Side-chain changes in a minibinder against an NHL repeat protein

The target was an NHL repeat containing protein-like protein from Bdelloidea, possibly a single domain of it: MESSFFSFSSLGNTTNKLASPAGLYYDEVNQDLYIANSATSTSTVMKWHIGDLNGTVVAGLAGTYGSTATQLKSPMGITLDKWNNLYVADRSNSRVQLFCSGTSTGITIAGSGASGSSVTSISAPYDVKLDSQLNLYVVDNSGARVSKFRKY

The starting design was an 89-residue minibinder: MTFEEFLKMLGEELDADMYLNEDGEIVIRDKDPETQVEVRANPGFRSEEDKEKWLKKYSQTKEAYEILYKLIRLALRIVKEQVKAERKQ

In silico complex, binder last:
């Protein structure tokens, strides 16, 4: 099983849907928690080291949303590979973005804006997973479709 | 201790309801009536053996338990803060 032991997701308040969903991923080796903020007021992925009071933005621009390579729009599921590259289900942009460790510019590896064999249409992706060979699996909004993308 | 007993105990320490749903996700539902947030963790269990390994690690090792507790508490805090920030708009 290649999925993170601590892959978390957040569903907002189930009774009235006031909270935005958040994707969570825990890096057990480095004790870092990654949290996708799906709110349109700020669409980012942040990182907290366990015990820290404040986190840092690792993808997206604080205080905004959008479709450029440095922005996200209502991101949801996230995962990391063993080199700490971040994979983000960029739901409202119908794409999966890859942020290499230490960079703020994403590369579209699946869905809208992807190139080559990765142009397969996906609709409102809400989760992403990697297998041990770095094949990307994307779960889209319907839940009835899982798309496999070979290492880009 | 059973897997369900462990989740119940951990939930009581977190002031949350914790259980495994039919999709294999650990649901953590905060009891704070103001925010009513829910966090889900997917440990990726494919078998009862996977569940027993997870249970053994987190119920029998103090350091692992404390990290799990701190992780869930942090996730709940951050999600609650997000909910409060959205309501101010």
């Amino acid at each position: 099983m290649e999925s993170s032991f601590f892959s978390f997701s957040s569903l907002g308040n189930t009774t009235n849907k006031l909270a935005s969903p958040a994707g969570l991923y825990y890096d057990e080796v480095n004790q870092d928690l990654y949290i996708a903020n799906s709110a349109t007021s700020t669409s980012t992925v942040m990182k907290w080291h366990i015990g820290d009071l404040n986190g840092t933005v690792v993808a997206g621009l604080a205080g905004t949303y959008g479709s450029t390579a440095t922005q996200l729009k209502s991101p949801m599921g996230i995962t990391l590979d063993k080199w700490n590259n971040l994979y983000v289900a960029d739901r409202s942009n119908s794409r999966v973005q890859l942020f290499c460790s230490g960079t703020s510019t994403g590369i579209t590896i699946a869905g809208s804006g992807a190139s080559g064999s990765s142009v397969t249409s996906i609709s409102a992706p809400y989760d992403v997973k990697l297998d041990s060979q770095l094949n990307l699996y994307v779960v889209d909004n319907s839940g009835a479709r899982v798309s496999k993308f070979r290492k880009y | 201790m059973t897997f369900e007993e462990f989740l119940k105990m951990l939930g009581e320490e977190l002031d949350a309801d914790m259980y495994l749903n039919e999709d294999g996700e650990i649901v953590i539902r905060d009891k704070d009536p103001e925010t009513q947030v829910e966090v889900r963790a997917n440990p990726g269990f494919r078998s009862e053996e996977d569940k027993e390994k997870w249970l053994k690690k987190y119920s029998q090792t103090k350091e692992a338990y404390e990290i799990l507790y701190k992780l869930i508490r942090l996730a709940l805090r951050i999600v609650k803060e997000q909910v409060k920030a959205e309501r101010k708009q």

The site consisted largely of target strands. The binder's third strand paired with the backbone of target Ser7, Ser9 and Leu11, while its third helix lay across a hydrophobic surface that included target Phe6, Phe8, Tyr26, Leu33, Ile35, Trp48 and Ile50. All structures and binding outcomes described here were predicted by computer, not measured.

The first variant carried Q36G, at a binder loop glutamine that grazed target Asn13. The mutation was predicted to be tolerated, without benefit, and was not kept. Gly36 made a backbone hydrogen bond to target Asn16, perhaps offsetting one lost between binder Glu38 and target Leu11.

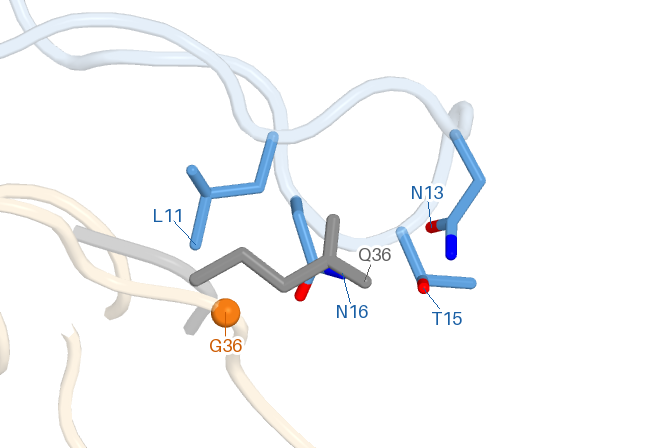
Q36G, with the old side chain in gray, the new residue in orange, and target Leu11, Asn13, Thr15 and Asn16 in blue. The close-ups each come from a single predicted structure, whose polar contacts are dashed; the text follows the consensus of the predictions, so the two can differ.

V79L lengthened a valine in the binder's third helix that rested against target Ser10. The predicted gain was large, and this became the best design so far. Leu79 lightly touched target Leu24 and Ile35, and the binder shifted. Its Gln89 gained a hydrogen bond to target Ser41, while its Glu38, Arg40 and Glu86 lost bonds to the target backbone. The longer side chain probably seated the helix better by reaching hydrophobic partners.

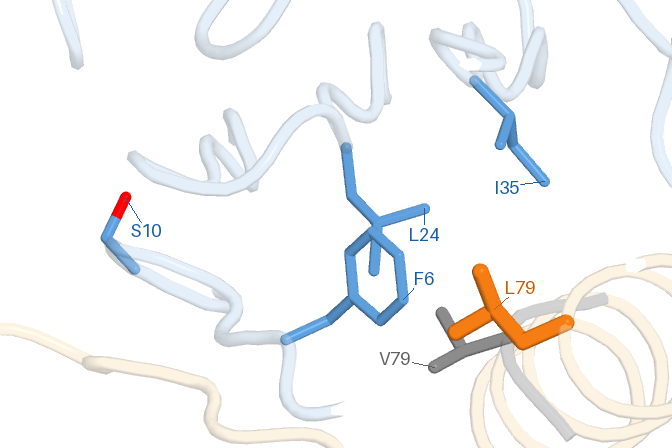
V79L beside target Phe6, Ser10, Leu24 and Ile35.

V37M and N42Q were combined in the binder's third strand, where Val37 had no stable target contact and Asn42 brushed target Ser9. The variant was expected to be a much weaker binder and was dropped. It could not be placed reliably on the target, and neither mutation could be singled out.

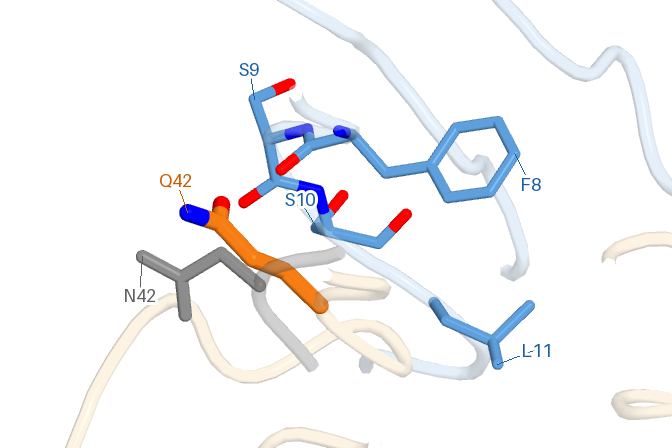
N42Q, with the variant overlaid on the earlier pose, near target Phe8, Ser9, Ser10 and Leu11.

T61D changed a binder loop threonine without lasting target contact, and I67T, made with it, changed a third-helix isoleucine that skimmed target Tyr26 and Gln31. The pair was predicted to be advantageous, and both were carried forward. Thr67 packed against target Ile50, while Asp61 remained unengaged. A smaller residue at 67 may have fitted this edge better, but the two effects were not separated.

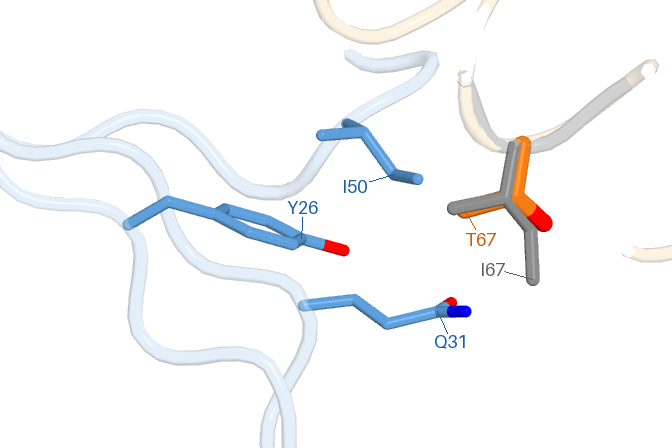
I67T, with the old binder overlaid on the new pose, near target Tyr26, Gln31 and Ile50.

L74N replaced a third-helix leucine that lay against target Leu33, Trp48 and Ile50. It was predicted to be severely damaging, and leucine stayed. No dependable bound arrangement emerged. Asparagine is close to leucine in size, but burying its amide among nonpolar groups probably sacrificed hydrogen bonds to water without replacing them.

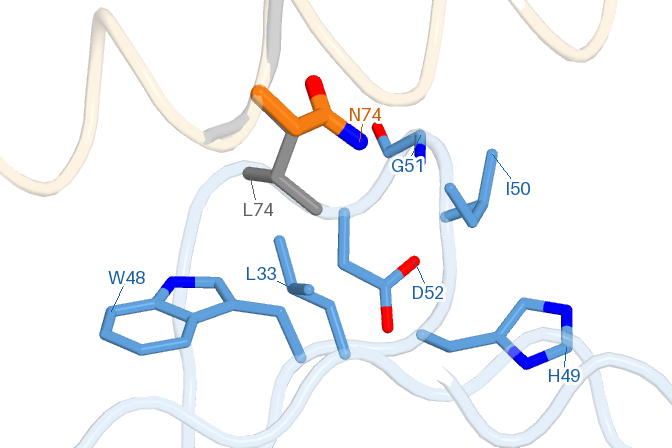
L74N among target Leu33, Trp48 and Ile50.

E86L replaced a glutamate near the end of the same helix, in contact with target Ala39. It was expected to help and joined the best design so far. Leu86 met the same alanine, suggesting that this small nonpolar partner suited a hydrocarbon better than a charged carboxylate.

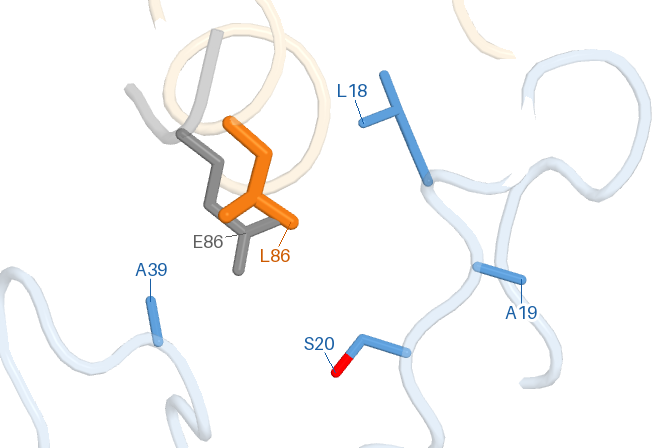
E86L beside target Leu18, Ala19, Ser20 and Ala39.

A75L enlarged a third-helix alanine that just reached target Leu33. The result was a large predicted loss, and alanine was retained. Leu75 did contact target Phe8, Leu24 and Leu33, but its bulk may have kept the rest of the helix from settling. Added contacts need not mean a better fit.

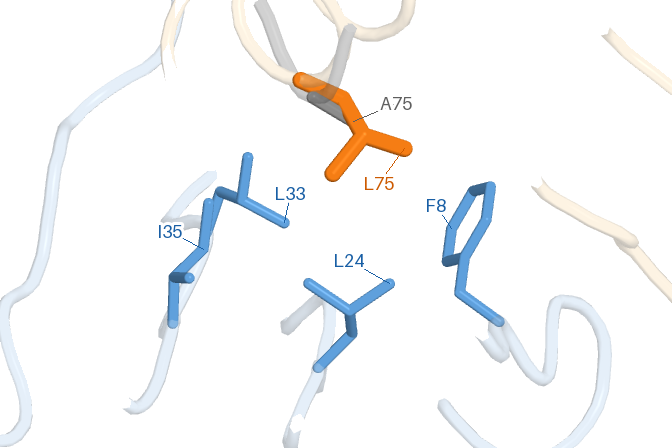
A75L with target Phe8, Leu24, Leu33 and Ile35.

V39F put an aromatic ring on the binder's third strand, where valine lightly touched target Phe8, Ser9 and Leu24. Predicted binding was essentially unchanged, so valine stayed. Phe39 packed against target Phe8 and paired with the backbone of target Ser9, to no evident advantage.

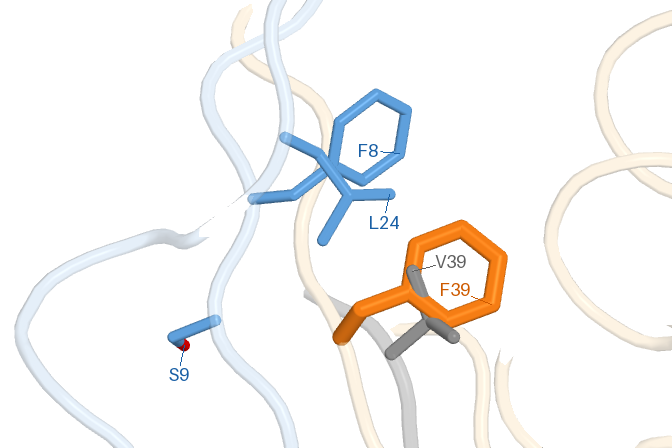
V39F near target Phe8, Ser9 and Leu24.

R40I replaced the neighboring binder arginine, which grazed target Ser7 and Phe8. It was predicted to be tolerated but was not adopted. Ile40 formed backbone hydrogen bonds with both residues and packed against the phenylalanine, while binder Pro43 met target Phe5. The loss of a hydrogen bond from binder Arg77 to the backbone of target Asp52 may have balanced these additions.

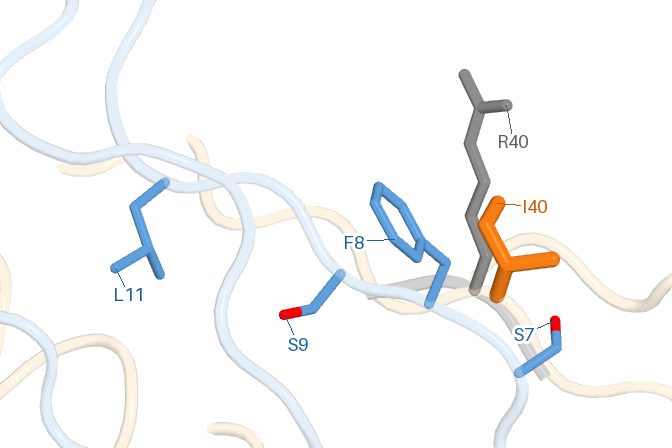
R40I alongside target Ser7, Phe8, Ser9 and Leu11.

Q36N and I72W were made together. Binder Gln36 had brushed target Gly12, and Ile72, in the third helix, had no persistent target contact. The pair was expected to hurt and was set aside. Asn36 grazed target Leu11, Trp72 rested on target Phe6, and binder Arg77 lost its bond to target Asp52. The large indole may have disturbed the helix's fit, although it was not tested alone.

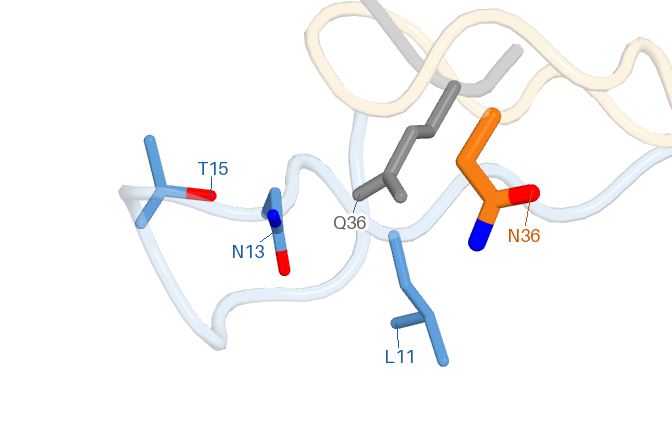
Q36N near target Leu11, Asn13 and Thr15.

L79A shortened the binder leucine that now packed against target Leu24. The predicted loss was large, and the mutation was rejected. Ala79 held no stable target contact, the binder shifted, and its Thr67 parted from target Ile50. A methyl group was apparently too short to anchor the helix here.

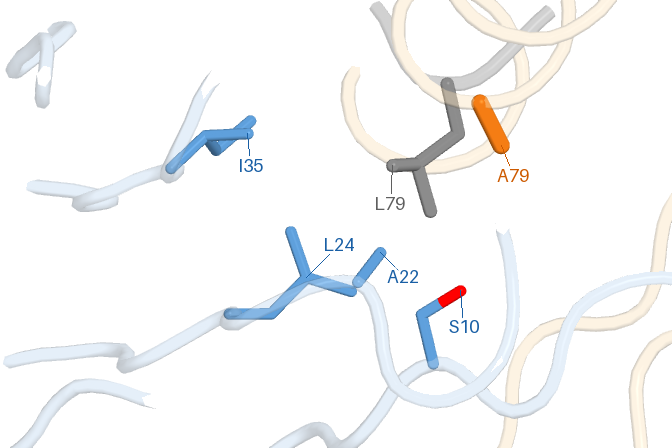
L79A with target Ser10, Ala22, Leu24 and Ile35.

N42R and L79V changed binder Asn42, then in light contact with target Phe5 and Ser7, and binder Leu79, resting on target Leu24. This variant was expected to be a far weaker binder and was not kept. Arg42 only skimmed target Ser4 and Phe5, as Val79 did target Ala22. Binder Trp54 reached target Phe5, but binder Leu74 left target Ile50, and binder Arg77 lost its bonds to target Asp52 and Leu53. Undoing V79L was a plausible cause, though N42R could have contributed.

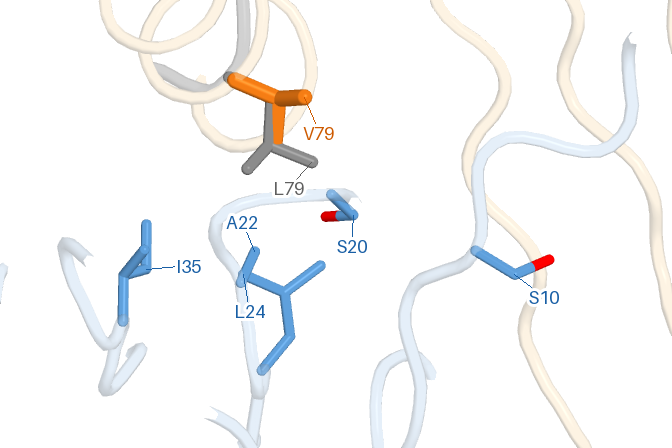
L79V near target Ser10, Ser20, Ala22, Leu24 and Ile35.

R40N placed a small amide where the binder's arginine brushed target Ser7 and Phe8. The predicted effect was neutral, and arginine remained. Asn40 paired with the backbone of target Ser9, while binder Arg77 lost its bond to target Asp52. Charged, hydrophobic and neutral polar residues had fared alike, suggesting that this side chain mattered little.

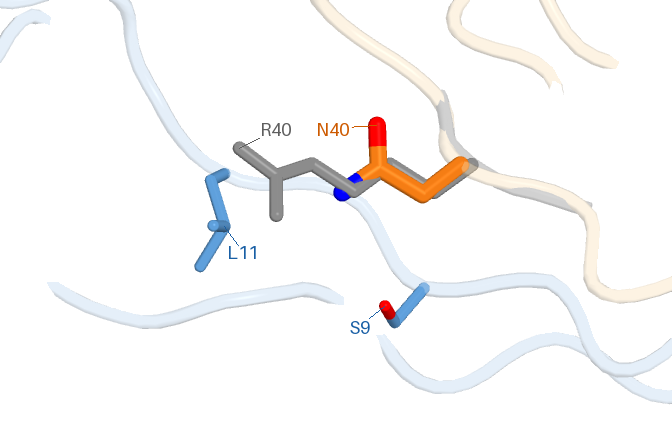
R40N beside target Ser9 and Leu11.

R77K and I78W altered adjacent positions in the binder's third helix. Arg77 had hydrogen-bonded to the backbone of target Asp52 and Leu53, and Ile78 had lain against target Ile35 and Trp48. The combination was predicted to be highly damaging and was discarded. No reliable complex was obtained. Lysine may not have reproduced arginine's bonds, or tryptophan may have been too bulky, or both.

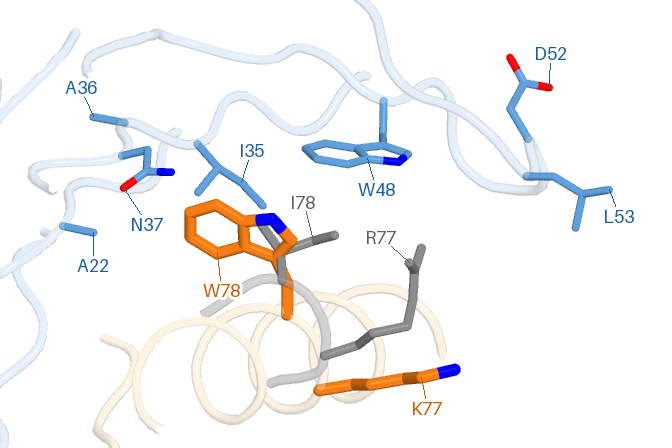
R77K and I78W with target Ile35, Trp48, Asp52 and Leu53.

Q89S shortened the binder's terminal glutamine, which just touched target Ser41. It was predicted to be tolerated, and the best design so far stood. Ser89 made no lasting contact, while binder Leu86 reached target Leu18. The terminal side chain probably contributed little.

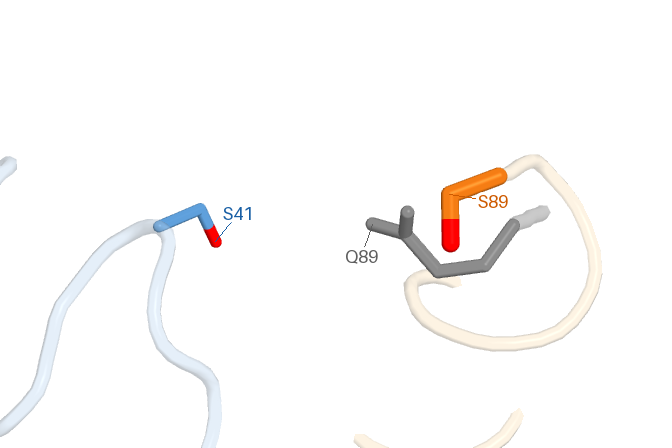
Q89S near target Ser41.

A41H replaced an alanine in the binder's third strand that grazed target Phe6 and Ser7. It was expected to hurt greatly and was dropped. His41 packed against target Ser4, Phe5 and Phe6 and hydrogen-bonded to the Phe5 backbone. These contacts did not explain the loss, though the ring may have crowded the paired strands.

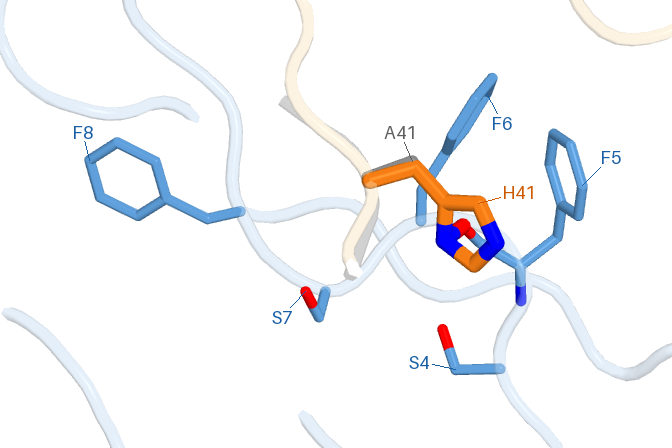
A41H alongside target Ser4, Phe5, Phe6, Ser7 and Phe8.

L79S substituted serine for the binder leucine resting on target Leu24. A large loss was predicted, so leucine was retained. The variant's position on the target was uncertain, but serine presumably lacked both the reach and the hydrophobic surface of leucine.

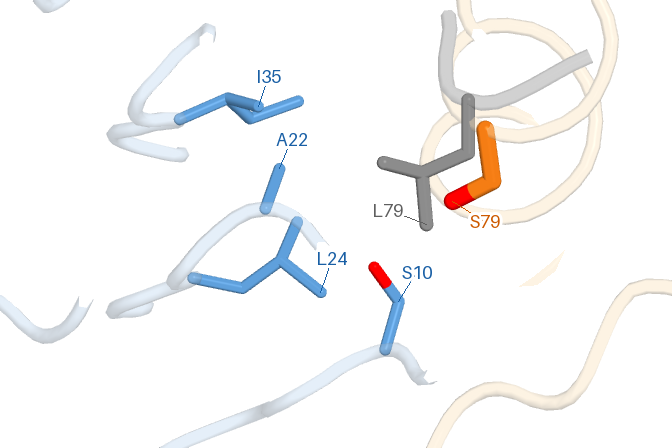
L79S with target Ser10, Ala22, Leu24 and Ile35.

L79V, this time alone, restored the starting valine where binder Leu79 met target Leu24. The variant was expected to be a much weaker binder and was rejected. Val79 kept no stable target contact. Binder Lys70 and Val83 gained contacts with target Ile50 and Leu18, respectively, but binder Thr67 and Leu74 left Ile50, and binder Arg77 lost its bond to target Asp52. Valine thus sufficed for a large predicted loss without N42R, suggesting that hydrophobicity was not enough without leucine's length.

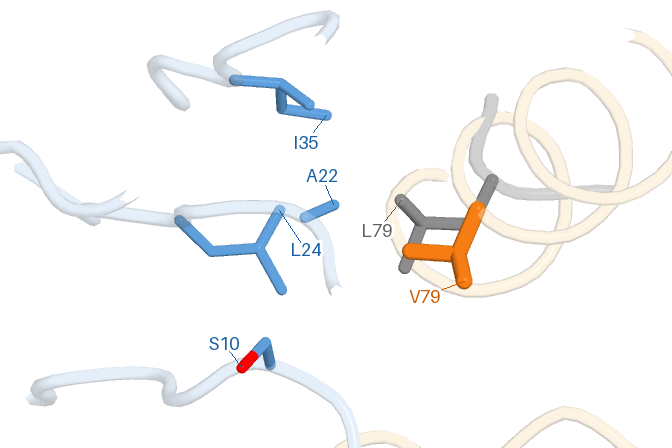
L79V with target Ser10, Ala22, Leu24 and Ile35.

The best design overall combined T61D, I67T, V79L and E86L, and was predicted to bind far better than the start: MTFEEFLKMLGEELDADMYLNEDGEIVIRDKDPETQVEVRANPGFRSEEDKEKWLKKYSQDKEAYETLYKLIRLALRILKEQVKALRKQ

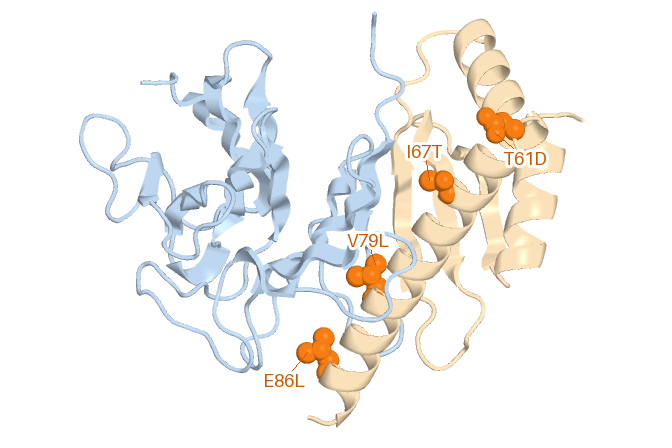
The final complex, with the target in pale blue, the binder in pale orange, and side chains that differ from the start as orange spheres.

The predictions favored a binder whose third helix carried the interface. In the confidently modelled final complex, binder Leu71 covered target Phe6, Tyr26, Leu33 and Ile50, binder Leu74 met target Leu33, Trp48 and Ile50, and binder Ile78 met target Ile35 and Trp48. Binder position 79 favored leucine, long enough to reach target Leu24, and position 86 favored leucine over glutamate beside target Ala39. Around this aliphatic core, binder Thr67 and Gln82 touched target Ile50 and Asn37, respectively, and binder Arg77 hydrogen-bonded to the target backbone.

The predictions also favored keeping alanine at binder positions 41 and 75, and avoiding a polar residue at 74 or a shorter one at 79. The pairs V37M with N42Q, Q36N with I72W, and R77K with I78W were disfavored, though only as pairs. Single mutations at binder positions 36, 39, 40 and 89 made little predicted difference.